# Computational Redesign of a Minibinder against a DUF3592 Domain-Containing Protein

The target was the DUF3592 domain-containing protein from an Acidobacteriota bacterium.

Target sequence: MRLNWFNRLIYKLRGRDPMAEYLAWLIQFGRIAEGRILDFNHDDSMTTIFFRYNVANVDYETSQKLTPEQIKRAHQYIPGAIVSVRYDPKNPGSSLVT

Starting minibinder: DEEELVKLFFNPETGNVKSFPIKNPEKQSPNVVKLYRIALRFVATNNLEKKIEYAKQIIALLKKLKGEKLTPEDEEMIRQVKAVVKYQIRRLLQ

Predicted structure:
């Protein structure tokens, strides 16, 4: 709770969105792994995918809210689908589906 | 540092929401993995009735887990789930 208040203050003081910047960094510099869609949840025009991937024999599972552009391609993210995962080689659990 | 920023800025307000990951789920307590997966769905839904149902399941699993022998990885996942759920409930009650 206090971390959320502090994070919101940091956002305002810098005029930046650190999450958006990190995701952009992953797109540019992230390594690529093959992932698989496990499930998705669609609620009030928001879609969240749940996916897994493996890096150096370590299994990771996480989720991601789809961008509006990804929602236009929603057929690519059905359960069982193979997807491209960009991950942070320093912290492979940190990733995104493109 | 990017790792610190990712952990600090799980922020649905910007539309670039990123959940926390689980590492090697097949090597963790099945009840911890179940807790994690329900927590992700709790965060993902805007339907209040679904959120309440997921919250009830999270509470039940947390009680069940008190009797389990857990690894440090299991304990850390529980800590993260509790933080995320507390944050979400605070927003709903504001």
């Amino acid at each position: 709770m206090r971390l959320n208040w502090f994070n919101r203050l940091i956002y305002k003081l810098r005029g930046r969105d650190p999450m958006a910047e990190y995701l952009a960094w992953l797109i540019q510099f992230g390594r690529i792994a093959e992932g698989r869609i496990l499930d998705f949840n669609h609620d009030d025009s928001m879609t969240t995918i749940f996916f897994r991937y493996n890096v150096a024999n370590v299994d990771y599972e996480t989720s991601q809210k789809l961008t509006p552009e990804q929602i236009k391609r929603a057929h690519q993210y059905i359960p069982g689908a193979i997807v491209s995962v960009r991950y942070d080689p320093k912290n492979p659990g940190s990733s995104l589906v493109t | 540092d990017e790792e610190e920023l990712v952990k600090l800025f799980f922020n649905p307000e910007t539309g670039n929401v990123k959940s926390f990951p689980i590492k090697n789920p097949e090597k963790q307590s099945p009840n911890v993995v179940k807790l994690y997966r329900i927590a992700l769905r709790f965060v993902a839904t805007n339907n209040l009735e679904k959120k309440i149902e997921y919250a009830k399941q999270i509470i039940a699993l947390l009680k069940k887990l008190k009797g389990e022998k857990l690894t440090p990885e299991d304990e850390e996942m529980i800590r993260q789930v509790k933080a995320v759920v507390k944050y979400q409930i605070r927003r709903l009650l504001q």

All structures and all effects on binding described here were computed with a structure prediction model; none was measured.

## E3A and S19R

The first design combined E3A and S19R. Glu3, in a binder loop, had no steady target contact. Ser19, also in a loop, hydrogen-bonded to target Thr62 and Ser63. In the presence of E3A and S19R, predicted binding to the target appeared diminished, and the starting design remained the reference. Arg19 lay against target Gln64 instead, and the binder shifted. A long, charged side chain probably could not replace the small serine's hydrogen bonds, although binder Lys50 gained a salt bridge with target Asp43.

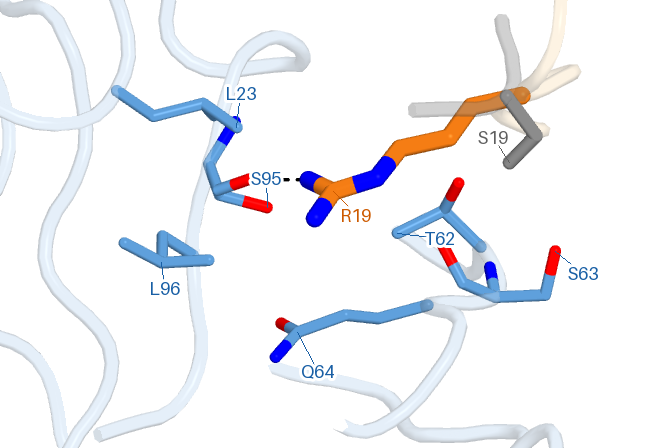
Close-up of S19R, with the old side chain in gray, the new one in orange and target residues, including Thr62, Ser63 and Gln64, in blue. The close-ups each come from a single predicted structure, whose polar contacts are dashed; some don't hold up in repeat predictions, and the text doesn't count them.

## K18F and R41A

Two positively charged residues were replaced. Lys18, in a loop, touched target Met19, Ser94 and Ser95; Arg41, on the first helix, formed a salt bridge with target Asp39 and lay against Phe50. Set against the reference, the K18F and R41A pair was predicted to underperform it by a wide margin, and neither substitution was kept. The model placed the binder without confidence, so no new contacts can be described. Loss of the charge pairing with Asp39 may have contributed.

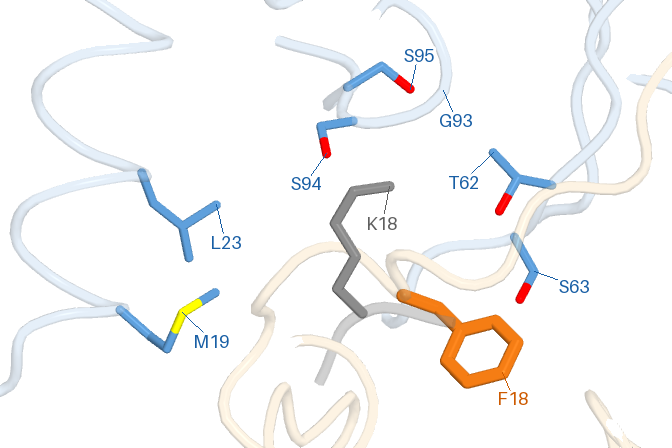
Close-up of K18F, with target residues Met19, Leu23, Ser94 and Ser95 among those drawn.

## K18Q and K23A

Here Lys18 became glutamine, and Lys23, a loop residue against target Val58 and Tyr60, became alanine. The outcome of K18Q and K23A was a predicted gain in binding to the target, and both were carried forward into a new reference. Gln18 kept only Met19 and Ala23 only Tyr60, so the direct contacts do not explain the gain. The binder also shifted, bringing Tyr36 against target Glu61 and Leu40 against Ser63, which may have helped.

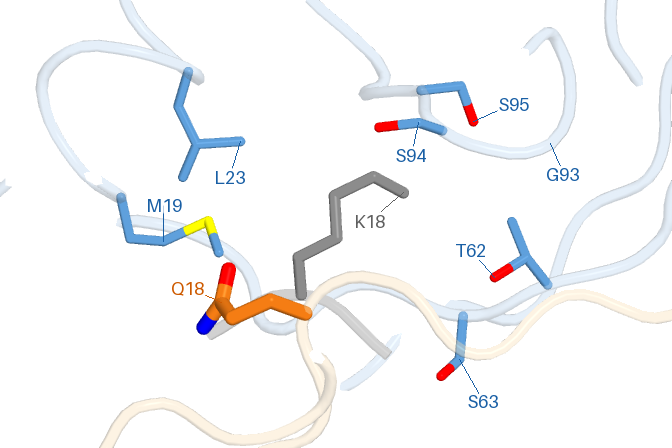
Close-up of K18Q, with target residues Met19, Leu23, Ser94 and Ser95 among those drawn.

## Q18L, A23P, N46G and K82R

Four substitutions were made together. Gln18 touched target Met19, Ala23 touched Tyr60, and Asn46, in the loop after the first helix, touched Met46. Lys82, on the third helix, had no steady target contact. The set Q18L, A23P, N46G and K82R was predicted to be strongly unfavorable for binding, and the reference stood. Leu18 moved onto target Tyr22 and Leu23, Pro23 stayed on Tyr60, and Gly46 made a backbone hydrogen bond to Asp43. The contact between Tyr36 and Glu61 was lost, but this hardly accounts for so large a decline.

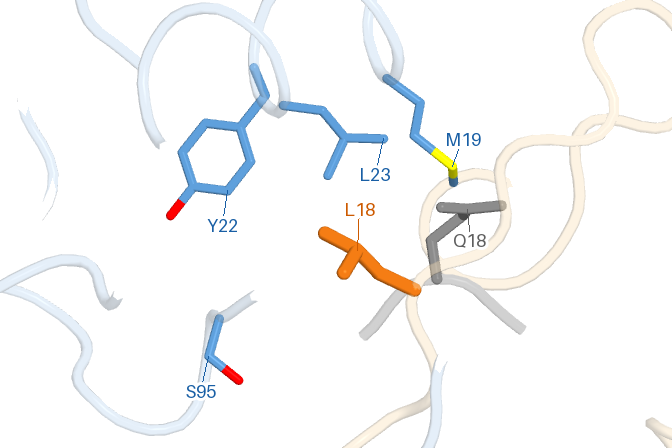
Close-up of Q18L, with target residues Met19, Tyr22, Leu23 and Ser95 drawn.

## I22V, N24Y, L40F and N46S

Ile22 and Asn24 lay in the loop running alongside the target strand, where their backbones paired with Glu61 and Asp59; the Asn24 side chain also hydrogen-bonded to the backbone of Asp59. Leu40, on the first helix, lay against Phe50 and Ser63, and Asn46 against Met46. In silico, the affinity of the I22V, N24Y, L40F and N46S variant declined greatly relative to the reference, which was retained. No reliable placement emerged. Tyrosine is much bulkier than asparagine and may have fitted poorly beside Asp59, but the four effects cannot be separated.

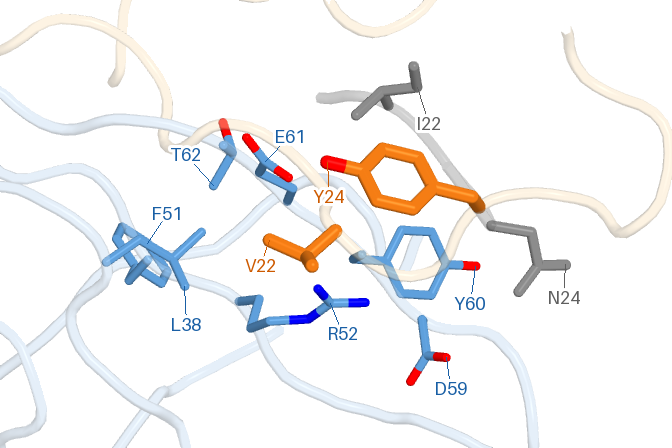
Close-up of I22V and N24Y, with the variant laid onto the earlier design's pose and target residues Asp59, Tyr60 and Glu61 among those drawn.

## E4Y, L8Y, P21L and R37N

Loop residues Glu4 and Leu8 made only slight contact with the target, near Leu3 and Arg8 and near Arg8 and Met19 respectively. Pro21 lay against target Gly93, and Arg37, on the first helix, formed a salt bridge with Glu61. In the E4Y, L8Y, P21L and R37N variant, predicted recognition of the target was far poorer than in the reference, which was left unchanged. The binder could not be placed with confidence. Asparagine carries no charge to pair with Glu61, a plausible part of the loss.

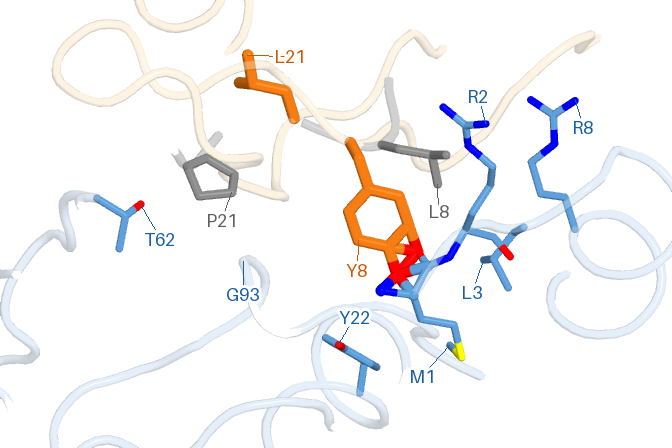
Close-up of L8Y and P21L, with target residues Arg8, Tyr22, Thr62 and Gly93 among those drawn.

## P21T and Y87A

Pro21 again lay against target Gly93, while Tyr87, on the third helix, had no steady target contact. In the presence of P21T and Y87A, predicted binding appeared diminished, and neither was adopted. Yet Thr21 touched target Tyr60, Thr62 and Gly93 and hydrogen-bonded to Thr62 and to the backbone of Gly93. The contacts therefore do not explain the loss.

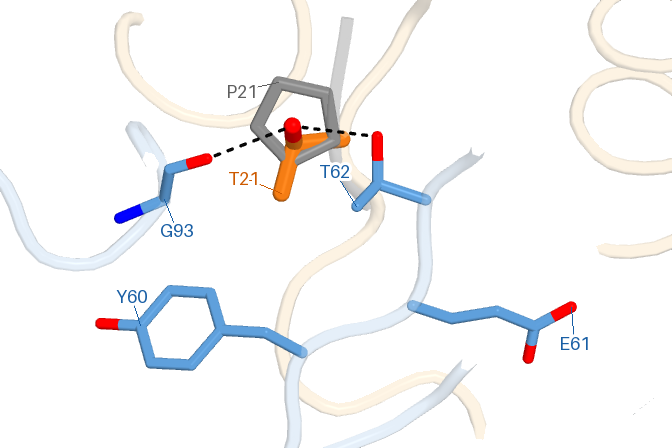
Close-up of P21T, with target residues Tyr60, Glu61, Thr62 and Gly93 drawn.

## N16D, S19N, V43G and Y87A

Asn16, in a loop, lay against target Lys65, and Ser19 made slight contact with Gly93 and Ser94. Val43, on the first helix, and Tyr87 had no steady target contact. Set against the reference, the combination N16D, S19N, V43G and Y87A was predicted to outperform it, and all four substitutions were carried forward. Asp16 formed a salt bridge with Lys65, and Asn19 touched Ser94 and hydrogen-bonded to the backbone of Ser95. The pairing of opposite charges is a likely contributor, though no single substitution was isolated.

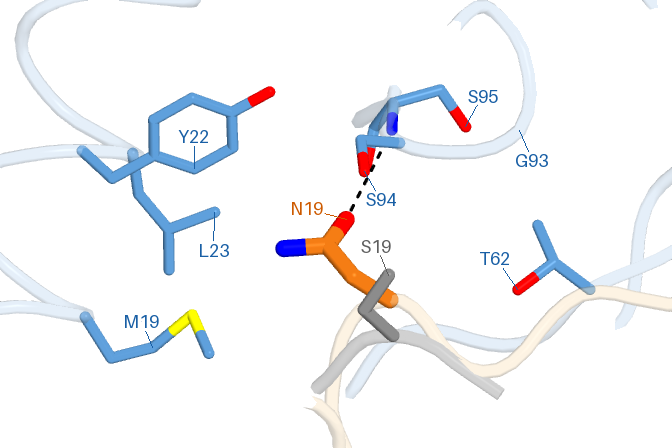
Close-up of S19N, with target residues Met19, Gly93, Ser94 and Ser95 among those drawn.

## N46K and L61V

Asn46 made a backbone hydrogen bond to target Asp43 and lay against Met46; Leu61, on the second helix, had no steady target contact. The outcome of N46K and L61V was a predicted loss of binding, and the reference stood. Lys46 kept both contacts and Val61 made none. Although the binder shifted, the contacts offer no explanation.

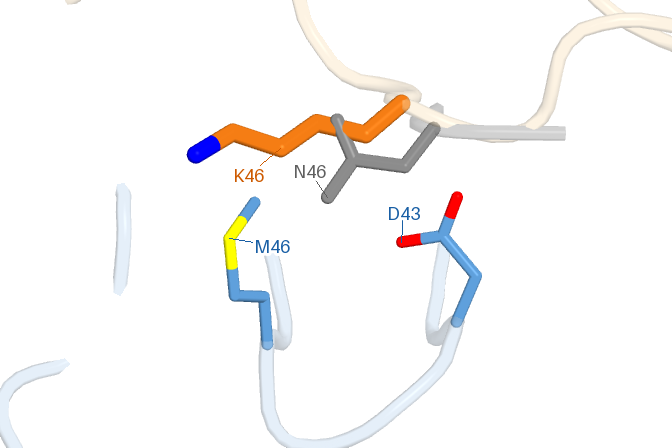
Close-up of N46K, with target residues Asp43 and Met46 drawn.

## F20Q and R37A

Phe20, in the strand-facing loop, made a backbone hydrogen bond to target Thr62, and Arg37 held its salt bridge with Glu61. The pair F20Q and R37A was predicted to be strongly unfavorable for binding and was not kept. No trustworthy placement was obtained. Alanine cannot pair with the charge of Glu61, which may explain part of the decline.

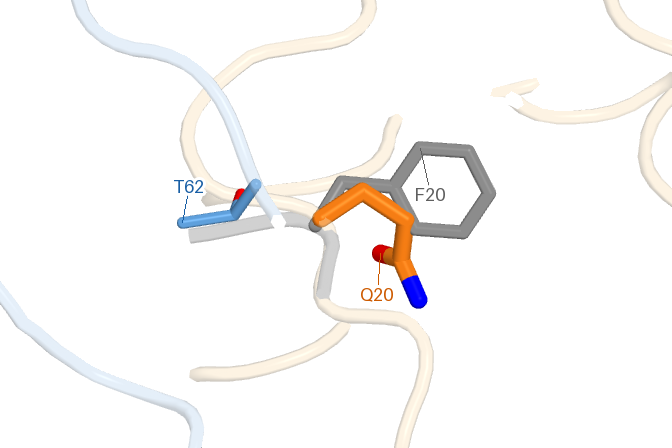
Close-up of F20Q, with target residue Thr62 drawn.

## N19F and A23W

Both substitutions introduced large aromatic side chains. Asn19 touched target Ser94 and hydrogen-bonded to the backbone of Ser95; Ala23 touched Tyr60. In silico, the affinity of the N19F and A23W variant declined greatly relative to the reference, which was retained. Phe19 covered target Met19, Tyr22, Leu23, Leu26 and Ser94, and Trp23 remained on Tyr60. The added greasy contact evidently did not compensate, perhaps because phenylalanine could not replace asparagine's hydrogen bond.

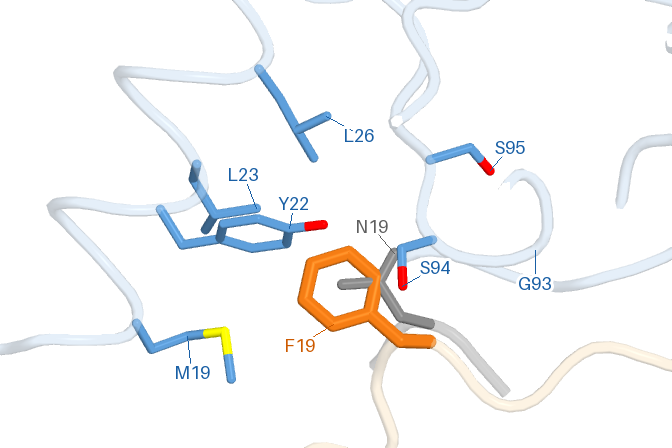
Close-up of N19F, with target residues Met19, Tyr22, Leu23, Leu26 and Ser95 among those drawn.

## F20L and P25L

Phe20 made its backbone hydrogen bond to target Thr62, and Pro25, in the same loop, lay against Asp59. In the F20L and P25L variant, predicted recognition of the target was far poorer than in the reference, and neither substitution was adopted. Leu20 kept its hydrogen bond, while Leu25 moved to Glu61. The binder shifted, placing Leu5 and Phe9 on target Tyr22 but breaking the salt bridge between Asp16 and Lys65 and the Asn24 hydrogen bond to Asp59. Those lost polar contacts may underlie the decline.

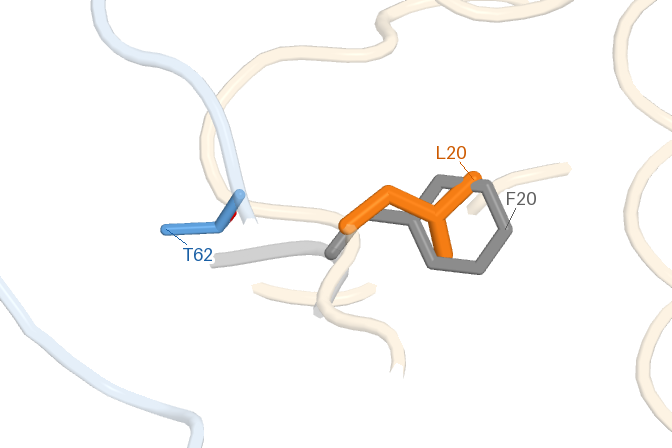
Close-up of F20L, with target residue Thr62 drawn.

## P21T and S29N

P21T was tried again, now on the later reference and beside S29N. Pro21 lay against target Gly93; Ser29, in a loop, had no steady target contact. In the presence of P21T and S29N, predicted binding appeared enhanced, and both were carried forward. Thr21 touched Tyr60, Thr62 and Gly93, with hydrogen bonds to Thr62 and the backbone of Gly93. Gln18 gained a hydrogen bond to the backbone of Lys65, although the salt bridge from Asp16 was lost. Threonine's polarity may have helped, but the same contacts accompanied a loss earlier, so the setting or the partner substitution must matter.

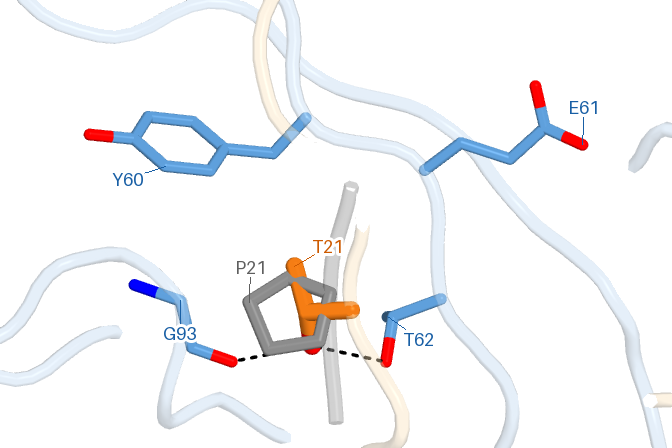
Close-up of P21T, with target residues Tyr60, Glu61, Thr62 and Gly93 drawn.

## V17L and N46K

Val17, in the strand-facing loop, made a backbone hydrogen bond to target Ser63, and Asn46 made one to Asp43. Set against the reference, V17L and N46K together were predicted to underperform it, and the reference was unchanged. Leu17 had no steady target contact, whereas Lys46 kept its hydrogen bond and added Met46. The backbone pairing of Asn19 with Ser63 also disappeared; this loosening along the strand may explain the loss.

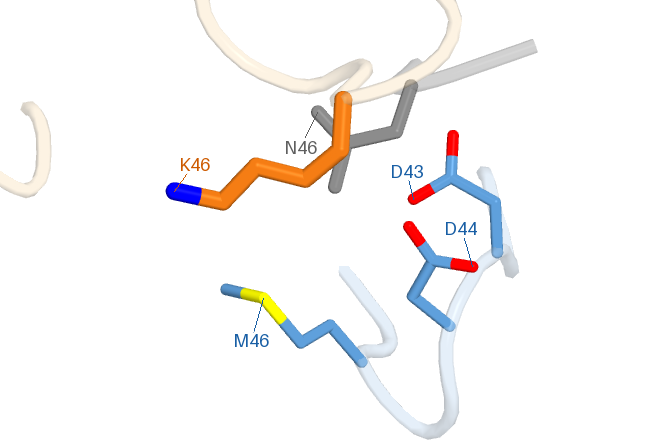
Close-up of N46K, with target residues Asp43, Asp44 and Met46 drawn.

## E26D and N46H

Glu26, at the end of the strand-facing loop, sat near the like charge of target Asp59, and Asn46 made its backbone hydrogen bond to Asp43. The outcome of E26D and N46H was a large predicted loss of binding, and neither was kept. Asp26 formed a salt bridge with target Arg52 but remained near Asp59, and His46 kept its hydrogen bond while touching Met46. Contacts from Gln18 to Gln64 and Lys65, and from Asn19 to Ser63, were lost, which may have outweighed the new ones.

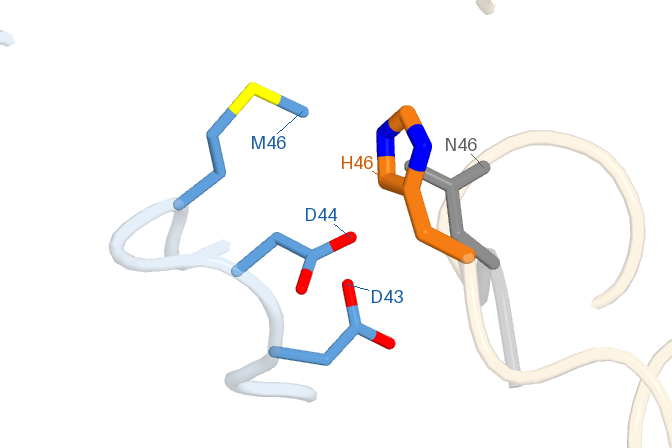
Close-up of N46H, with target residues Asp43, Asp44 and Met46 drawn.

## F20L, E26K, Y36M and R37E

Phe20 made slight contact with target Glu61, Thr62 and Ser63, and Glu26 sat near Asp59. On the first helix, Tyr36 hydrogen-bonded to the backbone of Glu61, and Arg37 formed a salt bridge with its side chain. The set F20L, E26K, Y36M and R37E was predicted to be strongly unfavorable for binding, and the reference stood. Lys26 and Met36 had no steady target contact, and Leu20 only brushed Glu61. Glu37 now faced Glu61 with the same charge, and this repulsion probably contributed.

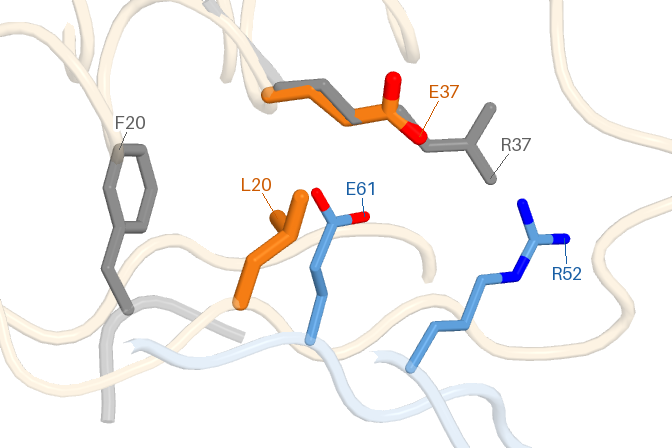
Close-up of F20L and R37E, with the old binder laid onto the new pose and target residues Arg52 and Glu61 drawn.

## The final design

The best design overall was the one that introduced P21T and S29N, which also carried K18Q, K23A, N16D, S19N, V43G and Y87A. It was predicted to bind far better than the starting design.

Final minibinder: DEEELVKLFFNPETGDVQNFTIANPEKQNPNVVKLYRIALRFGATNNLEKKIEYAKQIIALLKKLKGEKLTPEDEEMIRQVKAVVKAQIRRLLQ

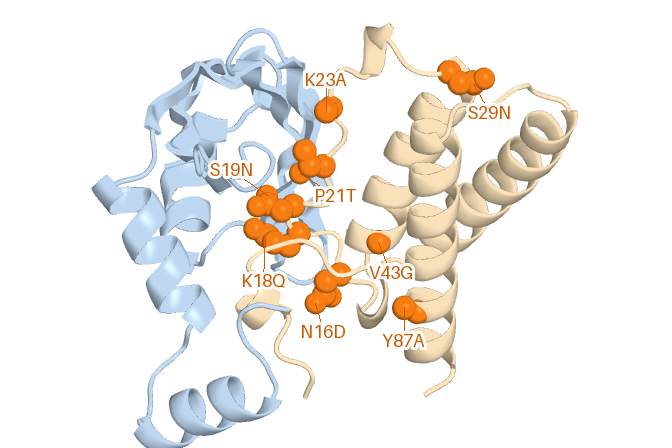
The whole final complex, with the target in pale blue, the binder in pale orange and the side chains that differ from the start shown as orange spheres.

## What this target wants from a binder

The predictions favored two surfaces working together: a binder loop, residues 17 to 26, laid along target residues 58 to 65, and a first helix set against Asp39, Thr48, Phe50 and Glu61.

On the helix, they favored arginine at 37, opposite Glu61; neutral or acidic replacements appeared only in variants with large losses. Arginine at 41, facing Asp39, Tyr36 and Leu40 also seemed worth keeping, though each was altered only once and in company.

In the loop, modest polar side chains suited positions 18 and 19. Glutamine and asparagine arrived with gains, whereas greasy replacements at either position, and arginine at 19, accompanied losses. Position 23 appeared to favor small alanine over proline or tryptophan. Phe20 and Glu26 were best left alone, despite the latter's proximity to Asp59. Threonine at 21 offered hydrogen bonds, but its benefit depended on context.

Asn46 should probably also stay: glycine, serine, lysine and histidine all appeared in losing variants, for reasons the contacts do not reveal. Since nearly every lesson comes from combined substitutions, each remains a tendency rather than a rule. Above all, the predictions advise against trading charge pairs and strand-side hydrogen bonds for extra greasy bulk.